Engineer: The target is the HTH-type transcriptional repressor KstR2: MEFNDKQIDILLAAERLFATKGFDGTSVRDIANEANVNVAMINYYFGSKDKLLDTFFEWRVPDFMINVDELDLVGSAVNKIDVMVDRYVKSMNSHRKLYRVIAIESTLKQRMLISDAFKRLKMHNLEVIASIINTGIAEGVFKSGHDPVLIHSMMMGTFMNFQMNQVFLQDQLGIADDDGYGRYIETTLTEFIQKTIKALLTYEK

The starting nanobody, numbered sequentially along its chain, is: QLQLVESGGGLVQAGGSMRLSCAASRNVINILVGWHRQAPGKQRELVAKIYLSLSLEADSVKGRFTISRDNTKNTVYLQMNSLKVEDTAVYYCAANDFTTGKEYWGQGTQVTVSS

Structure prediction before any mutation:
């Protein structure tokens, strides 16, 4: 999907406002003011606020889809877990405003559940996680019976906590600035999530 | 094991509607269930799939076909509206259990759309 510079400016303005005020708290006039355009231009490019939200998800959601081609280059299920988590965390960390929009919409309205882009994202990522688990079962290294929804939810929940509680966690972890916090997420937190998933999948009672 | 039995196929005029049923031998809420179809001389293609609360229809049938599940009856439905002659195919119900990697198929049901 390709967008001109004006469309991108409007989408970025909407992202900022949705992340702080939510979808219902943001008017088309608010977005126009934030993007330095008039309301007529938003209606021209996107039609309505609801269609703008649909377009926003179609624009951003591919950044969160697990790349199957990259995973196919990695041979073992254990290494596939490491690559999958690394790429997923990096994508989420580079799109923090989108993550806040998702968190707000998921908590308050469930509106994302009717978006085709979001349905494709959720289905795709769950199928990929299931495929990696089943590869590891066939290799004899993972135990069966694990739910991809819980694994995905643990990854998302951990990232959500780091986004929503950054001031507190940054202080608790002794991290000097926002850049250091971002690096911590992409290194130390990523390694922790990787270890946790692999420990779960190999756990013997 | 999981058994799948399709029903509801038959002959229908173009523009008409039909509902296919896939009766499962047990609950399938945590199993990916899909409808596939194969027209004569063509490759089998996915039509729609449902997993937990998520459902998707293929672009070729979007807006006309809807997949749904009744967990109390262990049954997955394919509601087909505005049927076209090109929808003529054998329709198969398939299930994929993500926790075991096992795949299950029904016997298929014929859908014929006449002009």
């Amino acid at each position: 999907m390709e967008f001109n510079d004006k469309q991108i400016d409007i989408l970025l303005a909407a992202e900022r406002l949705f992340a702080t005020k939510g979808f219902d708290g943001t008017s088309v006039r608010d977005i126009a003011n934030e993007a330095n355009v008039n309301v007529a231009m938003i209606n021209y490019y996107f039609g309505s606020k609801d269609k703008l939200l649909d377009t926003f998800f179609e624009w951003r959601v591919p950044d969160f889809m697990i790349n199957v081609d990259e995973l196919d280059l990695v041979g073992s299920a254990v290494n596939k877990i490491d690559v999958m988590v690394d790429r997923y965390v990096k994508s989420m960390n580079s799109h923090r405003k989108l993550y806040r929009v998702i968190a707000i919409e998921s908590t308050l309205k469930q509106r994302m559940l009717i978006s085709d882009a979001f349905k494709r994202l959720k289905m795709h990522n769950l199928e990929v996680i299931a495929s990696i688990i089943n590869t590891g079962i066939a290799e004899g290294v993972f135990k069966s019976g694990h739910d991809p929804v819980l694994i995905h939810s643990m990854m998302m929940g951990t990232f959500m906590n780091f986004q929503m509680n950054q001031v507190f966690l940054q202080d608790q972890l002794g991290i000097a600035d926002d850049d250091g916090y971002g690096r911590y997420i992409e290194t130390t937190l990523t390694e922790f999530i990787q270890k946790t998933i692999k420990a779960l999948l190999t756990y013997e009672k | 094991q999981l058994q799948l039995v399709e029903s509801g196929g038959g002959l229908v005029q173009a523009g008409g509607s039909m509902r296919l049923s896939c009766a499962a031998s047990r609950n399938v809420i945590n199993i990916l269930v899909g409808w596939h179809r194969q027209a004569p001389g063509k490759q089998r293609e996915l039509v729609a799939k449902i997993y937990l609360s998520l459902s998707l229809e293929a672009d070729s049938v979007k807006g006309r076909f809807t997949i749904s599940r009744d967990n109390t009856k262990n049954t997955v439905y394919l509601q087909m509206n505005s049927l076209k002659v090109e929808d003529t195919a054998v329709y198969y119900c398939a299930a994929n259990d993500f926790t075991t990697g096992k795949e299950y198929w029904g016997q298929g049901t014929q859908v014929t759309v006449s002009s």

Analyst: All structures and outcomes here are predictions, not measurements, and real binding may differ.

Engineer: The first variant is Y51→F + L56→V, in the binder's CDR2. Y51 rests on target M123 and L126, and L56 on target K119, R120 and M123. How does it fare?

Analyst: It comes out behind in the prediction, so the start remains the reference, our best design so far. No reliable bound arrangement emerges. Losing the tyrosine hydroxyl or shortening the leucine could be responsible, but their effects can't be separated.

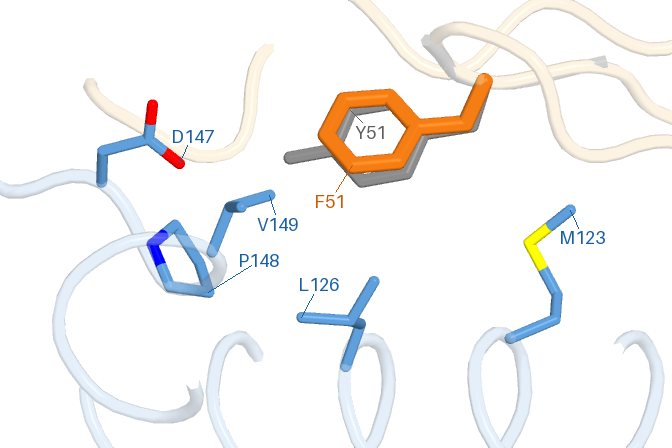
Y51→F near target M123, L126 and D147, with the old side chain gray, the new one orange and target residues blue. Here and below, any dashes link polar atoms that lie close in one sampled model; a bond that most other predictions lack is treated as absent in the text.

Engineer: What about T99→S in CDR3, where threonine lies against G145 in a target loop?

Analyst: The score is essentially unchanged, and the reference stays. Serine keeps that contact and shows a backbone-to-backbone hydrogen bond with G145, suggesting that threonine's methyl group matters little.

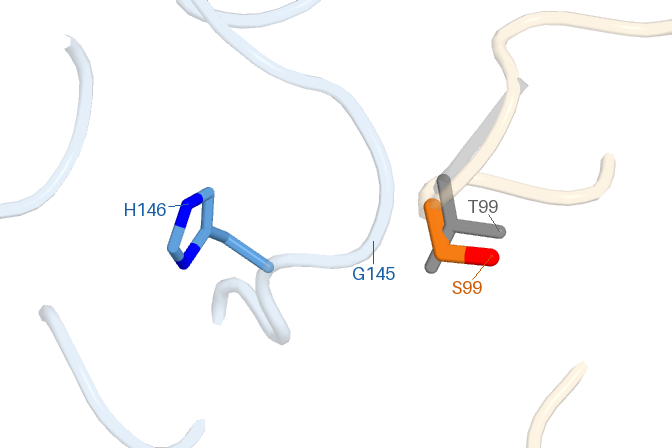
T99→S beside target G145 and H146.

Engineer: Its neighbor F98 touches target E127, A130 and P148. What does F98→W do?

Analyst: It is predicted to improve binding and joins the reference. Tryptophan keeps those contacts and also reaches target L126. Its larger ring probably fills more of the space between the helical residues around A130 and P148.

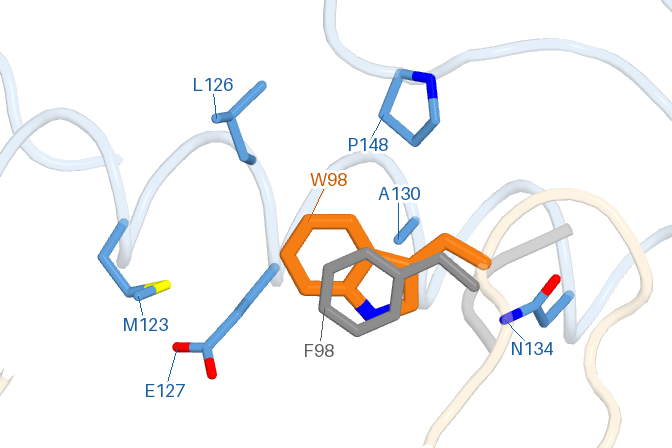
F98→W among target L126, E127, A130 and P148.

Engineer: Next is L32→W + S53→E. L32 in CDR1 leans on target M123, while S53 in CDR2 has no consistent partner.

Analyst: The pair is superior by the score, and both are carried forward. W32 trades the M123 contact for a hydrogen bond to target E127, and E53 just grazes target K122. The indole NH suits a carboxylate, and glutamate may benefit from a nearby lysine, but neither substitution can be credited alone.

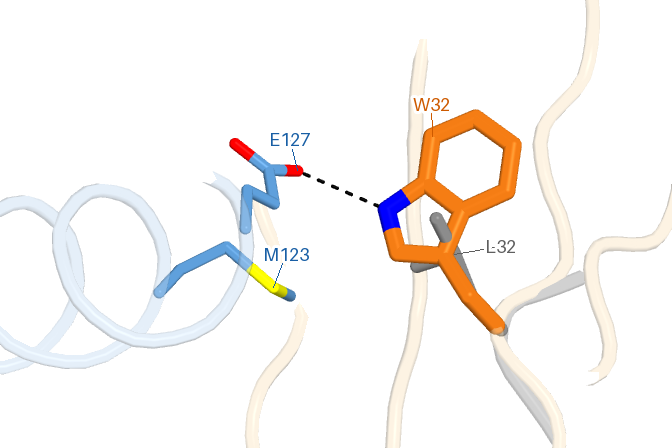
L32→W near target M123 and E127.

Engineer: And W32→K, replacing the ring that hydrogen-bonds to target E127?

Analyst: Predicted affinity is lower, so W32 stays. Lysine forms a salt bridge with E127, and binder Y51 gains a hydrogen bond to target D147, so the contacts don't explain the loss. Perhaps a flexible, charged chain costs more to immobilize and strip of water than a neutral ring.

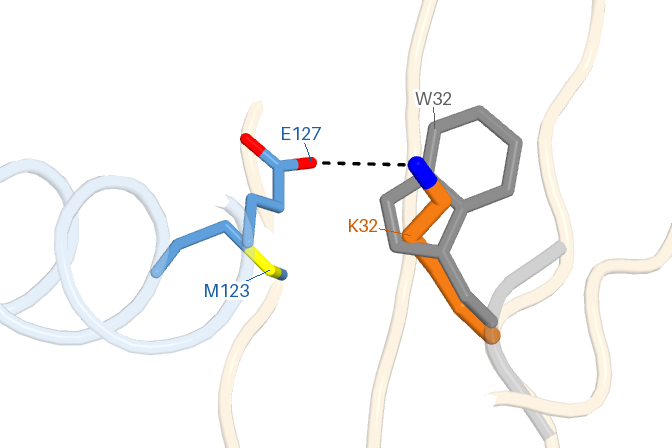
W32→K near target M123 and E127.

Engineer: K49 in CDR2 lies against target M123 and E127, forming a salt bridge with the latter. How does K49→R compare?

Analyst: It is inferior by the score, and lysine is kept. Arginine retains the salt bridge and the M123 contact but no longer fits closely against E127. Its broad, flat tip may suit this spot less well despite the matching charge.

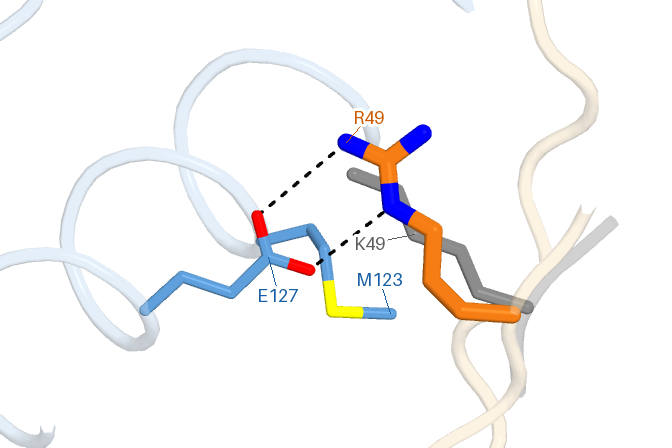
K49→R beside target M123 and E127.

Engineer: W98 now covers target L126, E127, A130 and P148. What happens with W98→F?

Analyst: It comes out far behind in the prediction, so W98 remains. The binder can't be placed with confidence, although it could with phenylalanine at the start. The larger ring may matter even more alongside W32 and E53.

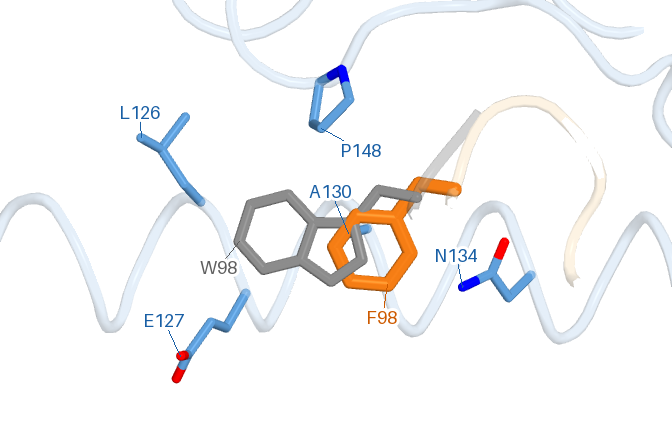
W98→F among target L126, E127, A130 and P148.

Engineer: Consider K49→E + T99→Y. K49 touches target M123 and pairs with E127. In this reference, T99 touches target G145 and shares a backbone hydrogen bond with it.

Analyst: The combination is computed to be strongly unfavorable, and neither is kept. E49 still meets M123 but puts a negative charge beside E127. Y99 preserves the G145 interactions and adds target H146. Turning a salt bridge into repulsion is the likelier cause, though neither substitution appears alone.

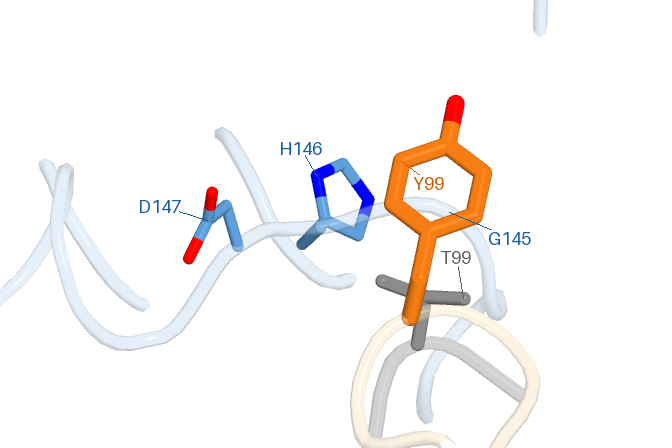
T99→Y beside target G145, H146 and D147.

Engineer: What about K102→E? That CDR3 lysine has no lasting contact with the target.

Analyst: Predicted affinity is about level, leaving the reference as it is. Glutamate finds no partner either, so this position is probably too distant for its charge to matter.

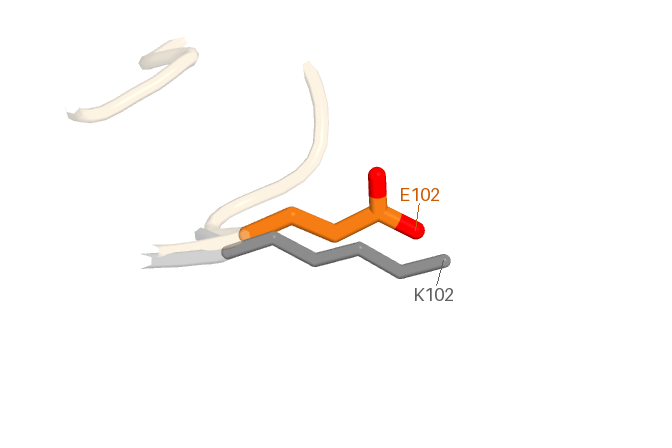
K102→E, with no target residue close enough to be drawn.

Engineer: Now W32→Y + T99→S, where W32 hydrogen-bonds to target E127 and T99 meets target G145.

Analyst: It roughly ties in the prediction, and the reference holds. Y32 also hydrogen-bonds to E127 and lies against both it and target M123, while S99 keeps the backbone bond. Since T99→S was neutral earlier, tyrosine seems a workable alternative at 32, being another aromatic hydrogen-bond donor.

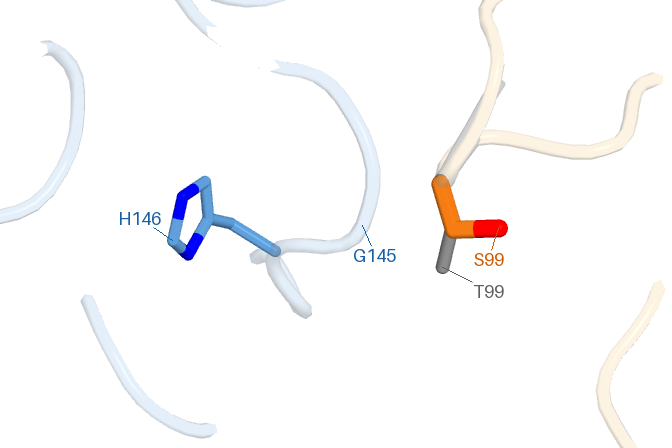
T99→S next to target G145 and H146.

Engineer: L54 in CDR2 sits on the target helix at K119, K122 and M123. What does L54→I do?

Analyst: The score hardly moves, so leucine stays. Isoleucine touches the same residues. With equal size and similar hydrophobicity, it presumably covers the methionine and the lysines' hydrocarbon stems about as well.

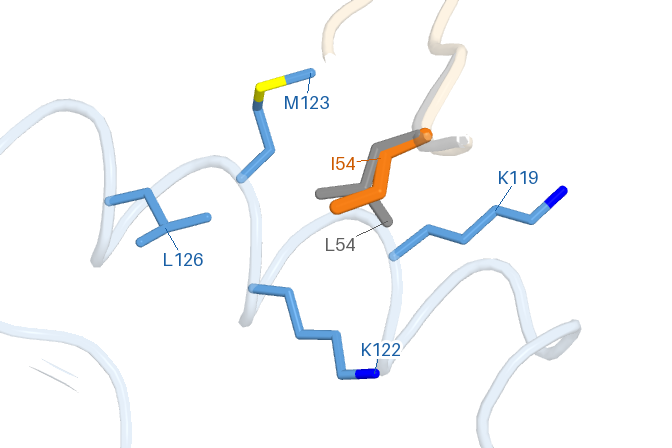
L54→I against target K119, K122 and M123.

Engineer: And L56→W, where leucine nestles against target K119, R120 and M123?

Analyst: It is predicted to impair binding severely and is dropped. There is no dependable complex to inspect, but tryptophan may be too bulky here. The earlier valine variant is compatible with a preference for leucine's size, though it also carried Y51→F.

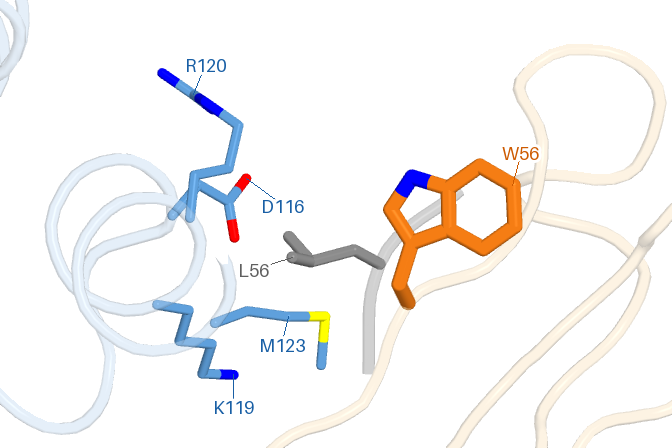
L56→W near target D116, K119, R120 and M123.

Engineer: How about L54→M, replacing the leucine on target K119, K122 and M123?

Analyst: Predicted affinity is much lower, and L54 is retained. The binder's placement becomes uncertain. Methionine is hydrophobic too, so the site may need a compact, branched shape that a longer, flexible chain doesn't provide.

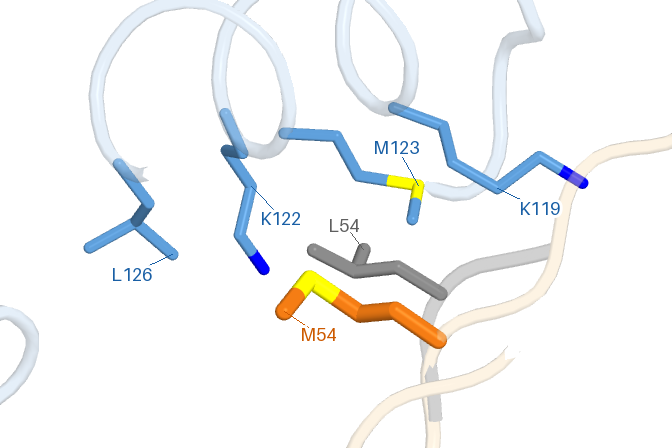
L54→M near target K119, K122 and M123.

Engineer: What does W98→K do, given the ring's contacts with target L126, E127, A130 and P148?

Analyst: It is far inferior by the score, so tryptophan stays. No convincing binding mode appears. Lysine could in principle pair with E127, but it probably can't replace a broad ring over the nonpolar leucine, alanine and proline.

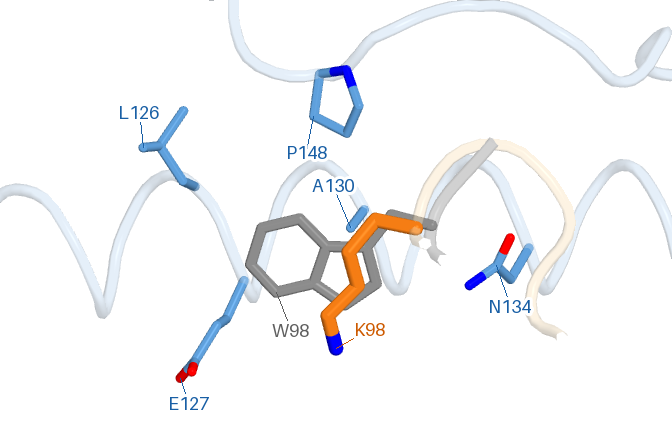
W98→K among target L126, E127, A130 and P148.

Engineer: L52 in CDR2 only brushes target V149. How does L52→Y fare?

Analyst: It comes out ahead in the prediction and becomes the reference. Y52 lies against target D147 and V149 and hydrogen-bonds to D147, as binder Y51 now does too. The ring likely adds contact area while its hydroxyl reaches the loop's carboxylate.

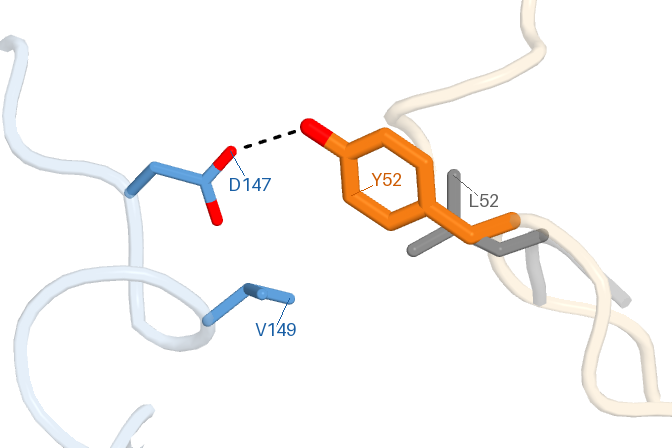
L52→Y beside target D147 and V149.

Engineer: And L54→E, where leucine contacts target K119, K122 and M123?

Analyst: That is computed to be highly unfavorable and isn't adopted. No trustworthy interface emerges. The lysines might seem to invite an acid, but this position probably meets their nonpolar stems, where burying a charge is costly.

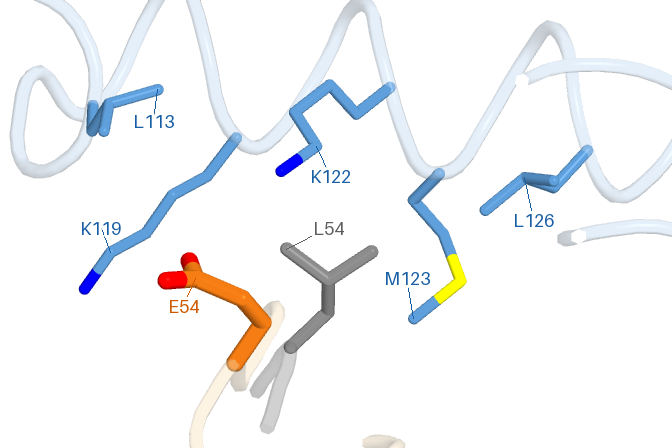
L54→E laid onto the earlier design's pose, near target K119, K122, M123 and L126.

Engineer: What about L54→V, facing those same target residues?

Analyst: Predicted affinity is lower, so leucine remains. Valine still touches K119, K122 and M123, so the contacts alone don't account for it. Being a carbon smaller than leucine or isoleucine, it may fill the space less snugly.

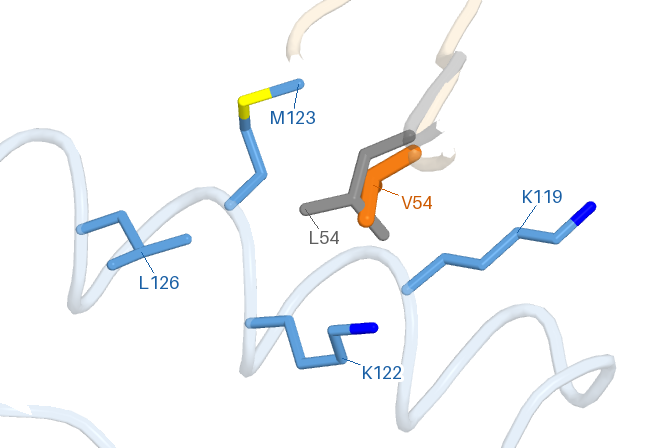
L54→V against target K119, K122 and M123.

Engineer: Which design is best overall?

Analyst: The one carrying L32→W + L52→Y + S53→E + F98→W. It is far superior to the start by the score, and its interface is confidently predicted: QLQLVESGGGLVQAGGSMRLSCAASRNVINIWVGWHRQAPGKQRELVAKIYYELSLEADSVKGRFTISRDNTKNTVYLQMNSLKVEDTAVYYCAANDWTTGKEYWGQGTQVTVSS

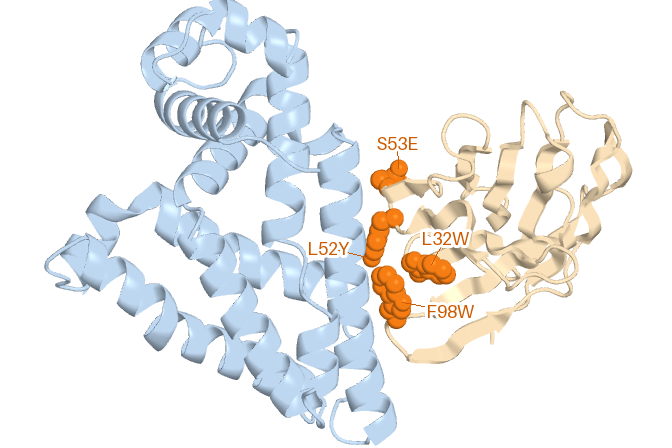
The whole final complex, with the target pale blue, the binder pale orange and side chains that differ from the start as orange spheres.

Engineer: So what does this target want from a binder?

Analyst: The predictions favor closely fitted nonpolar side chains along the target helix around M123, with polar partners for target E127 and D147. On the binder, that means tryptophan at 98, leucine or isoleucine at 54, and leucine at 56. Target E127 is best served by lysine at binder position 49 and an aromatic donor, tryptophan or apparently tyrosine, at 32. Tyrosines at 51 and 52 engage target D147 and V149. Framework K62 forms a salt bridge with target D116 while sitting near the like-charged R120, but no variant tests it.

Binder position 99 bonds through its backbone and accepts serine, and 102 tolerates a charge reversal. The predictions disfavor phenylalanine or lysine at 98, tryptophan at 56, and methionine, glutamate or, less severely, valine at 54. They also argue against lysine at 32, and against arginine and probably glutamate at 49. An opposite charge nearby appears to be no replacement for a side chain that fits.